The target is a YwqK family antitoxin from a toxin-antitoxin system of Bacteroidota.

Target sequence: MKKILGLILIASISLTTSSCGEEKKAPKKETADDLVEIKNGIYTEYYPGRKAVKFKGPQDENSQRNGRWFFYDERGNELSMTEYVNGKKHGFIFVRYPSGAMRYTGEFNMDKEAGLWKFYKEDGSLISEKDYGNTEIIQ

Starting nanobody, numbered sequentially along the chain: EVQLVESGGGLVQPGRSLTLSCAASGFPFSDIMFGWYRQAPGKQRELVAAIGNVGTIVADSVKGRFTISRDNAKNSIYLQMNSLRPEDTALYYCAADEPFDGPEDYWGQGTQVTVSS

A model of the two together, with the target as the first chain:
Amino acid sequence: MKKILGLILIASISLTTSSCGEEKKAPKKETADDLVEIKNGIYTEYYPGRKAVKFKGPQDENSQRNGRWFFYDERGNELSMTEYVNGKKHGFIFVRYPSGAMRYTGEFNMDKEAGLWKFYKEDGSLISEKDYGNTEIIQ
Amino acid sequence: EVQLVESGGGLVQPGRSLTLSCAASGFPFSDIMFGWYRQAPGKQRELVAAIGNVGTIVADSVKGRFTISRDNAKNSIYLQMNSLRPEDTALYYCAADEPFDGPEDYWGQGTQVTVSS
Repeated sequence: MKKILGLILIASISLTTSSCGEEKKAPKKETADDLVEIKNGIYTEYYPGRKAVKFKGPQDENSQRNGRWFFYDERGNELSMTEYVNGKKHGFIFVRYPSGAMRYTGEFNMDKEAGLWKFYKEDGSLISEKDYGNTEIIQ
Repeated sequence: EVQLVESGGGLVQPGRSLTLSCAASGFPFSDIMFGWYRQAPGKQRELVAAIGNVGTIVADSVKGRFTISRDNAKNSIYLQMNSLRPEDTALYYCAADEPFDGPEDYWGQGTQVTVSS
């Protein structure tokens, strides 16, 4: 996925030049650019009102995700984390239910499922697990 | 925008089969892990099967009876349900696993499967 984020410019979006596609006034809502801050290579996106962080993580020099990326609820609880290397999922992932209980954990090797994956019911009991095995590149 | 639309549910007799379909749009399909979940009345939502790029996971309660598959050309995910039992009665949801947007943004509305004599 490639976004023109990471530029300080007005995100080069809805205000860019005389776009002919926007004849009428848009609804009065915060745009994605109003809720996004990129500072020192860290992408931060807020919920409307800018009081709570929604998404946050590091970017590489090409504005691709690189490092640990977190999704939060409006109360600041971490609902998921995914590790990236230069725009590709690589490393660990966890995802929680809105209650905060673990939903599943797993691992990626460059966007491909690897290692042990576990899926849970909201009461914490295990639904299923699978080890995809080898996390190395094989020729 | 991201959309997941389930179809194929219905009322069937025990021992019969159904195929559920989930049509996906609004995101890169081939890089996404998908899952089928189900929720029976008064119960928690639980995983039935998941499919990624290298393989599948199937819940122990349906292993040997249910099979998940995907067709990247049609942006669709399928759940083949064989040897259906009354305890398989539930609302079945398709879900995409797009971590940076959060899991709540990628659920379908569900399709009802009822297994009854």

Nothing here has been measured at the bench: structures and effects on binding alike are a model's predictions.

Q: The starting nanobody is the first template, or best design so far, and the model cannot place it reliably on the target. What does G55M, in its CDR2, do?

A: The mutant is more likely to bind, by the model, and becomes the template. M55 rests against target E113, W117, F119 and Y132. Glycine has no side chain to offer the aromatic rings, so the flexible, nonpolar methionine probably supplies an anchor.

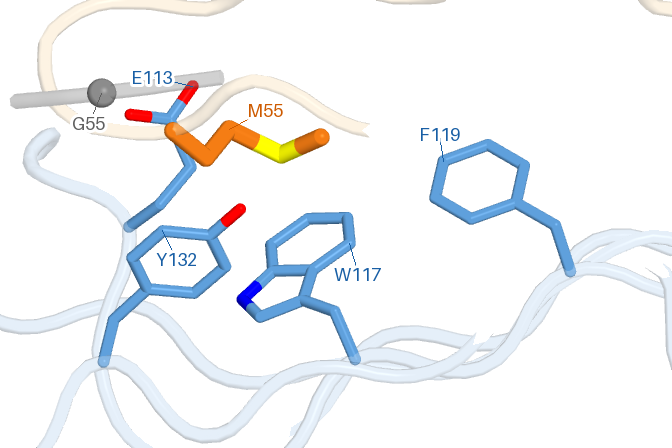
G55M beside target E113, W117, F119 and Y132, with the old residue in gray, the new in orange and the target's in blue. Throughout, dashed lines are the polar contacts of just the one model drawn; only those that persist from model to model count as bonds in the text.

Q: Binder M33, in CDR1, lies against target Y104, W117 and F119, while F100, in CDR3, has no consistent partner. How does M33G/F100Y fare?

A: It is predicted to be severely damaging, and the template stays. The model no longer finds a dependable docking position. Removing methionine from three aromatic rings is the likelier cause, though the mutations are not separated.

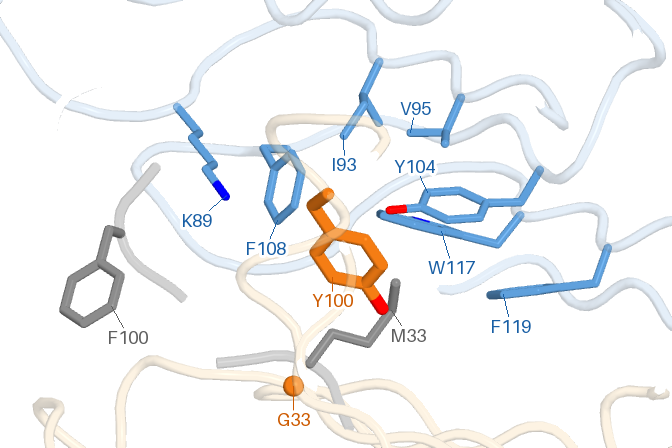
M33G/F100Y laid onto the template's pose, with target residues including I93, Y104, W117 and F119.

Q: Binder T56, in CDR2, makes a backbone hydrogen bond to target Y132, and D97, in CDR3, touches and hydrogen-bonds to target Y104. What follows from T56S/D97H?

A: The modelled interface improves, and both mutations are carried forward. S56 and H97 keep those contacts, while the nanobody shifts and its V54 meets target K112. Histidine may suit a neighboring tyrosine ring better than aspartate does, but either mutation could be responsible.

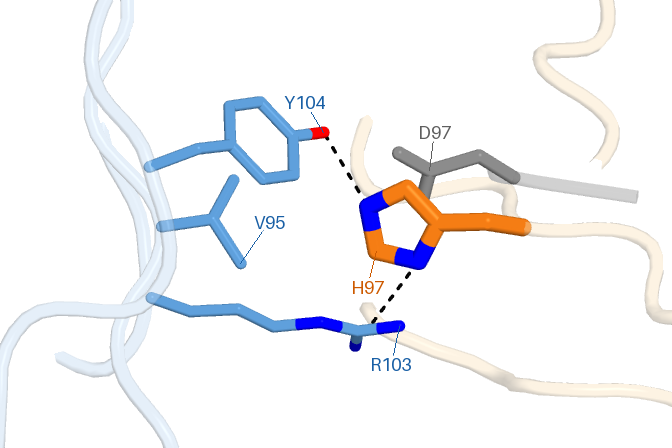
D97H with target V95, R103 and Y104.

Q: In CDR2, V54 touches target K112 and makes a backbone hydrogen bond to E113; in CDR3, D105 forms a salt bridge with target R103. What about V54K/D105R?

A: This mutant comes out far behind in the prediction and is dropped. K54 keeps valine's contacts, but R105 puts a positive charge beside target R103. The pose moves, and binder F100 loses contacts it has by now acquired with target R65, K89 and I93. Repulsion replacing attraction is a plausible cause, and K54 beside target K112 may add to it.

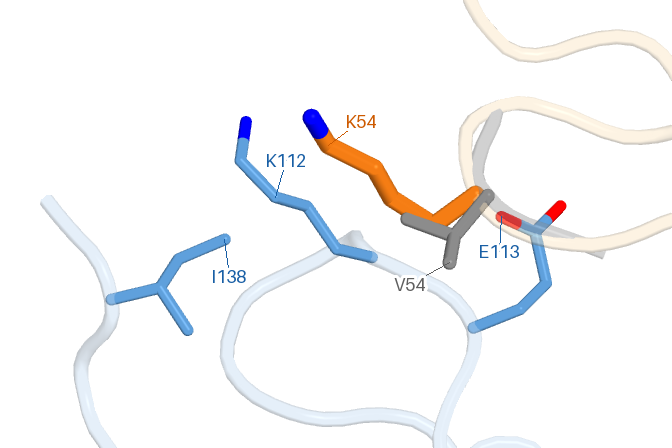
V54K with target K112, E113 and I138.

Q: In CDR3, D101 forms a salt bridge with target R65. What does the longer acid of D101E do?

A: The mutation is predicted to be tolerated, without gain, so the template is unchanged. E101 makes the same salt bridge, suggesting that the flexible arginine accommodates either acid.

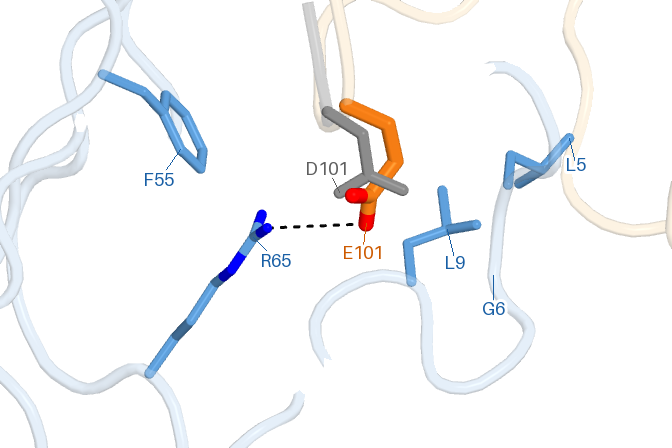
D101E with nearby target residues, including F55 and R65.

Q: Binder V58, in CDR2, and F100 make backbone hydrogen bonds to target S128 and R65, respectively, and F100 also sits against target T82, K89, I93 and F108. What does V58Y/F100Y do?

A: The modelled interface deteriorates, and neither mutation is kept. Y100 retains most of its contacts, but Y58 only grazes target I127 and S128. Its backbone bond is gone, as is the one from binder D60 to target I127. The bulk at 58 may pry this stretch away, although Y100 could contribute.

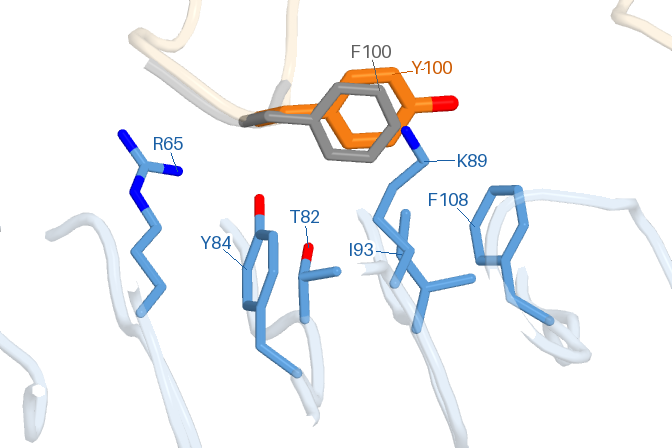
F100Y among target R65, T82, Y84, K89, I93 and F108.

Q: Binder A59, in CDR2, just brushes target I127. What happens with A59W?

A: The mutant is much less likely to bind, by the model, so alanine stays. W59 makes fuller contact with target I127, which does not explain the decline. Perhaps the large ring is hard to fit between the backbone bonds of binder V58 and D60.

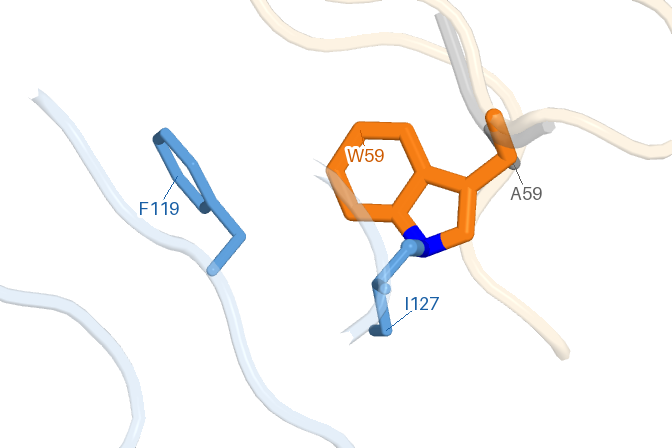
A59W with target F119 and I127.

Q: In CDR2, G52 hardly reaches target E113, and binder D101 has its salt bridge with target R65. Where does G52H/D101Q land?

A: It is predicted to be harmless but no better, and is not adopted. H52 touches target F108 and hydrogen-bonds to E113, while Q101 trades the salt bridge for contact with target F55. Binder M33 loses target W117, and binder N53 loses its backbone bond to target E113, so gains and losses may cancel.

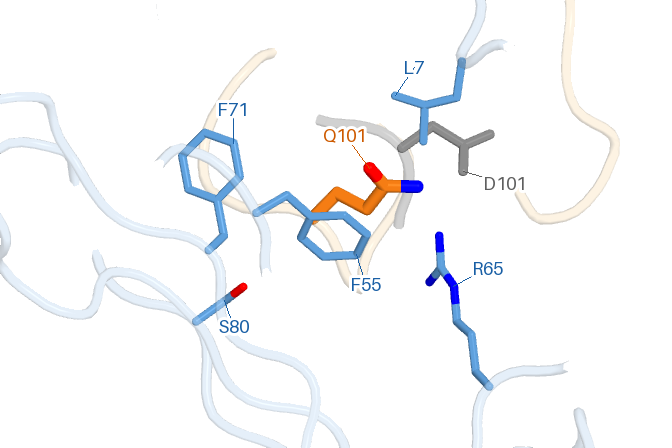
D101Q, with the old binder laid onto the new pose, near target F55, R65 and F71.

Q: In CDR2, I57 lies against target F119 and S128, and binder A59 skims target I127. How does I57Y/A59Y compare with the template?

A: The pair is predicted to be very harmful and is discarded. No reliable placement remains from which to read contacts. Two large rings may overcrowd this part of CDR2, but their separate effects are unknown.

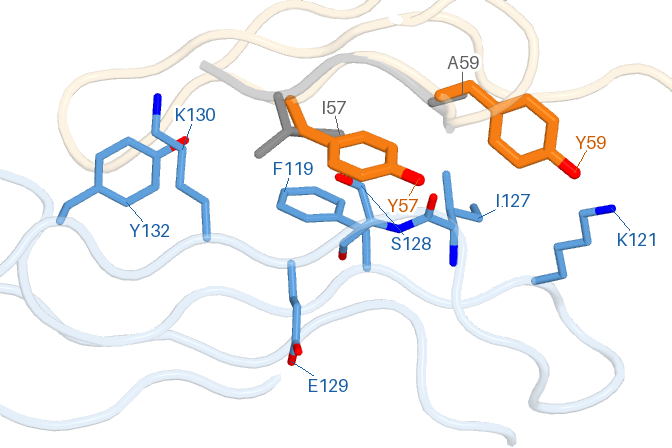
I57Y/A59Y laid onto the template's pose, with target residues including F119, I127 and S128.

Q: Binder V54 contacts target K112 and E113, and binder D105 pairs with target R103. What is the effect of V54L/D105G?

A: It comes out behind in the prediction, leaving the template in place. L54 keeps valine's contacts, whereas G105 has no lasting partner. Salt bridges appear elsewhere, but binder H97 and F100 lose their hydrogen bonds to target Y104 and R65. Both mutants lacking D105 do poorly, which suggests that its charge matters, though both also change position 54.

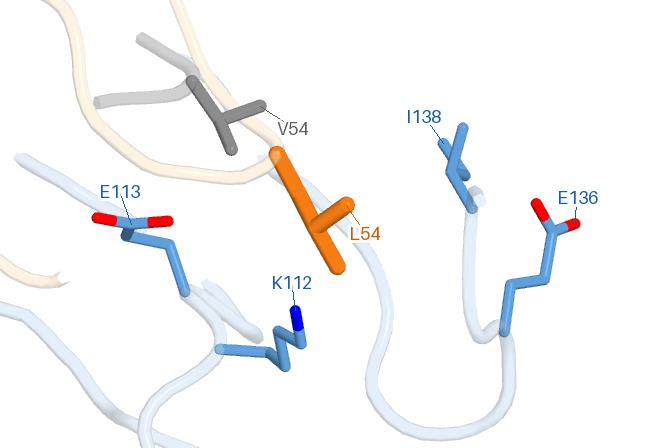
V54L with target K112, E113, E136 and I138.

Q: In CDR3, P103 rests on target F71 and L79. How does P103Y fare?

A: It comes out about level in the prediction, and proline is retained. Y103 keeps both contacts, reaches target V95 and P98, and hydrogen-bonds to target R103 and the backbone of R96. More contacts need not mean a better design; losing proline's rigidity may offset them.

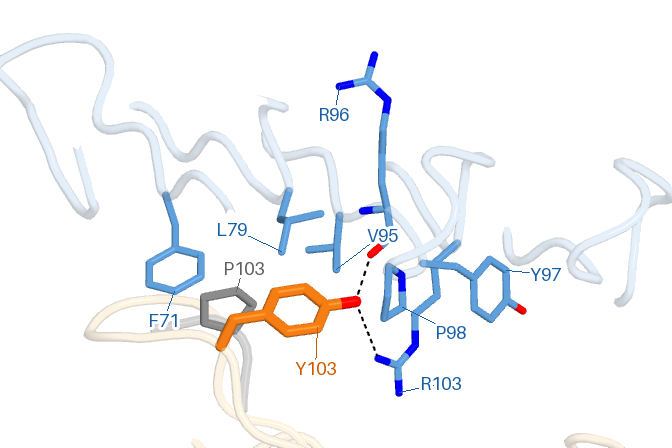
P103Y with target residues including F71, L79, V95, R96, P98 and R103.

Q: Binder G52 makes only glancing contact with target E113. What does G52T do?

A: The modelled interface holds steady, so the template keeps glycine. T52 touches and hydrogen-bonds to target E113, and new salt bridges form elsewhere. As in the H52 mutant, however, binder M33, A50 and N53 each lose a contact. A side chain here seems to gain at its neighbors' expense.

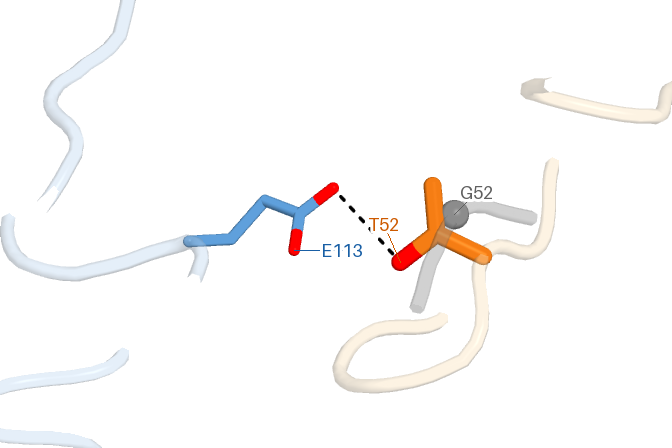
G52T beside target E113.

Q: In CDR1, I32 has no regular contact with the target. What happens with I32T?

A: The mutation is predicted to be advantageous and joins the template. T32 has no regular partner either. Binder E46 and D101 gain salt bridges with target K121 and K89, respectively, while binder H97 lets go of target Y104. The contacts offer no direct explanation; the smaller, more polar residue may alter how the loops settle.

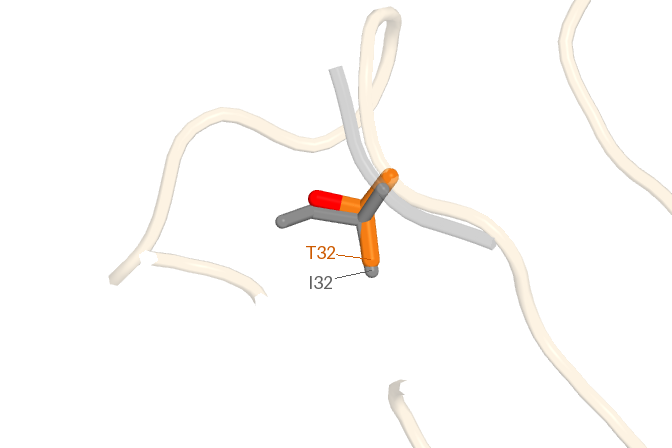
I32T, with the old binder laid onto the new pose and no target residue close enough to draw.

Q: In CDR2, N53 makes a backbone hydrogen bond to target E113. Binder D101 now makes one to target R65, plus its salt bridge with K89. What follows from N53D/D101E?

A: By the model, this mutant is about as likely to bind as the template, which stays. D53 keeps the backbone bond and pairs with target K112, but sits near the negative E113, so attraction and repulsion may balance. E101 touches target M1 and moves its salt bridge to R65.

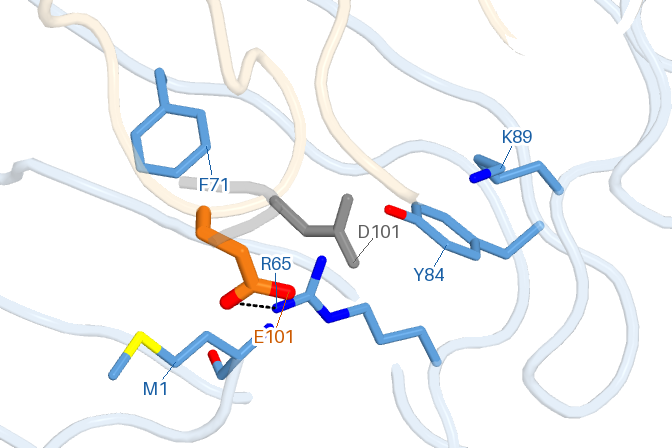
D101E with target M1, R65, F71, Y84 and K89.

Q: Binder N53 has its backbone bond to target E113, and binder I57 now lies along target F119, S128, E129 and K130. What about N53A/I57Y?

A: The modelled interface deteriorates sharply, and the mutant is set aside. Its position on the target becomes uncertain, as with the other mutant carrying Y57. That points to tyrosine fitting poorly where isoleucine sits, although neither mutant isolates it.

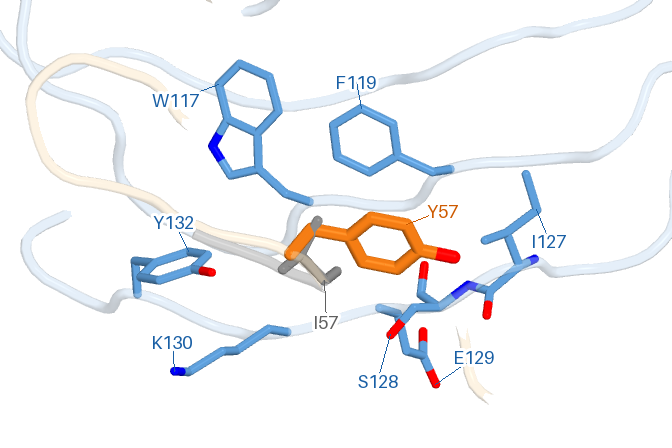
I57Y laid onto the template's pose, with target residues including F119, S128, E129 and K130.

Q: Binder A59 lightly touches target I127 and S128. Where does A59L land?

A: Leucine is predicted to be harmful and is not kept. L59 presses on target I127, but binder D60 loses its backbone bond to that residue, and binder M55 loses target W117. Every mutant with a larger residue at 59 falls behind, suggesting that a small one lets the backbones approach.

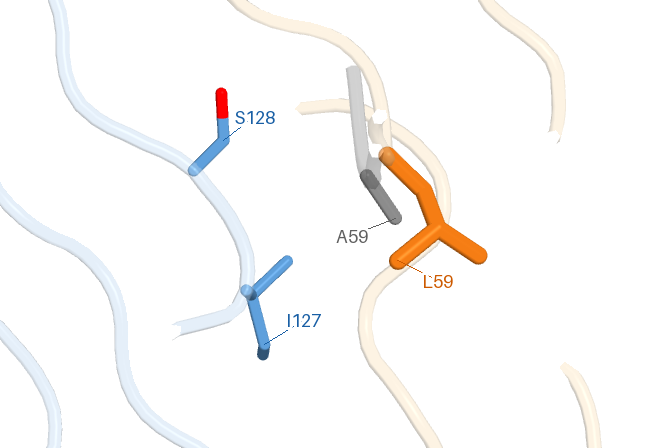
A59L with target I127 and S128.

Q: Neither P28, in CDR1, nor P99, in CDR3, has a consistent target partner in the current template. What does P28T/P99L do?

A: The mutant comes out ahead in the prediction and becomes the template. T28 merely grazes target K3, while L99 nestles against target K89, I93 and F108. The nanobody shifts, its H97 regains target Y104, and its D31 pairs with target K89. Leucine covering a nonpolar patch is a plausible reason, but T28 may also help by reshaping CDR1.

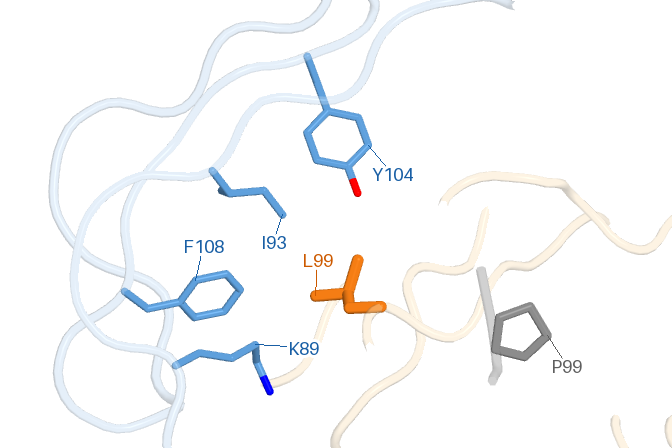
P99L, with the old binder laid onto the new pose, among target K89, I93, Y104 and F108.

Q: In CDR3, G102 skims target F55 and F71. How does G102I compare?

A: It is predicted to be strongly damaging, so glycine stays. I102 contacts target K54, F55 and F71, but the pose moves. Binder L99 loses target I93, and binder F100 and P103 lose backbone bonds to target R65 and R103. The loop probably needs glycine's small size or flexibility here.

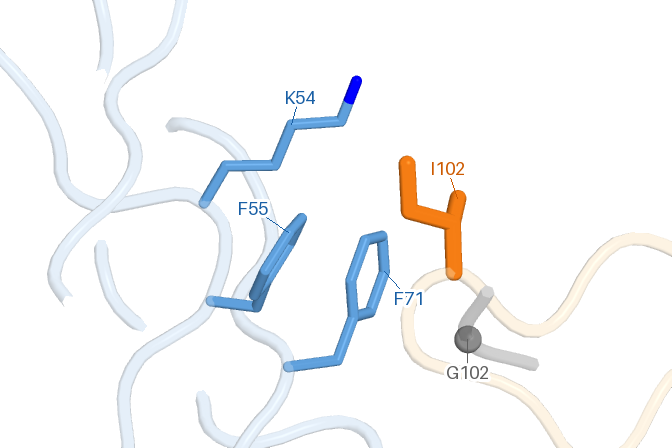
G102I with target K54, F55 and F71.

The best design overall carries P28T/I32T/G55M/T56S/D97H/P99L. By the model, it is far more likely to bind than the starting nanobody, and its interface is predicted with confidence.

Final sequence: EVQLVESGGGLVQPGRSLTLSCAASGFTFSDTMFGWYRQAPGKQRELVAAIGNVMSIVADSVKGRFTISRDNAKNSIYLQMNSLRPEDTALYYCAAHELFDGPEDYWGQGTQVTVSS

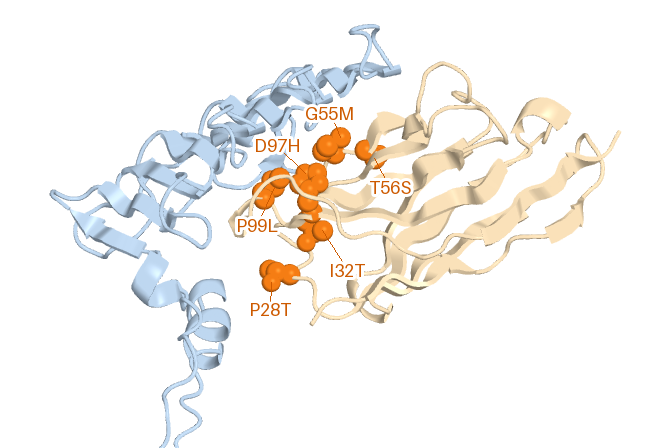
The whole final complex, with the target in pale blue, the binder in pale orange and the side chains that differ from the start as orange spheres.

Against this target, the predictions favor nonpolar side chains on the aromatic surface formed by target Y104, W117, F119 and Y132. Binder M55 has the clearest support, with M33, L47 and I57 alongside. In CDR3, the best design places histidine at 97 against target Y104, leucine at 99 against target I93 and F108, and an acid at 105 opposite target R103, though none is tested alone. Threonine is preferred to isoleucine at binder position 32, apparently for indirect reasons.

The predictions also favor keeping the backbone hydrogen bonds from binder positions 53, 54, 56, 58 and 60 to target E113, Y132, S128 and I127, with alanine at binder position 59 and glycine at 102. They argue against bulk at those two small residues and, less certainly, against tyrosine at 57, 58 or 100, stripping the side chain from 33, and removing or reversing the charge at 105.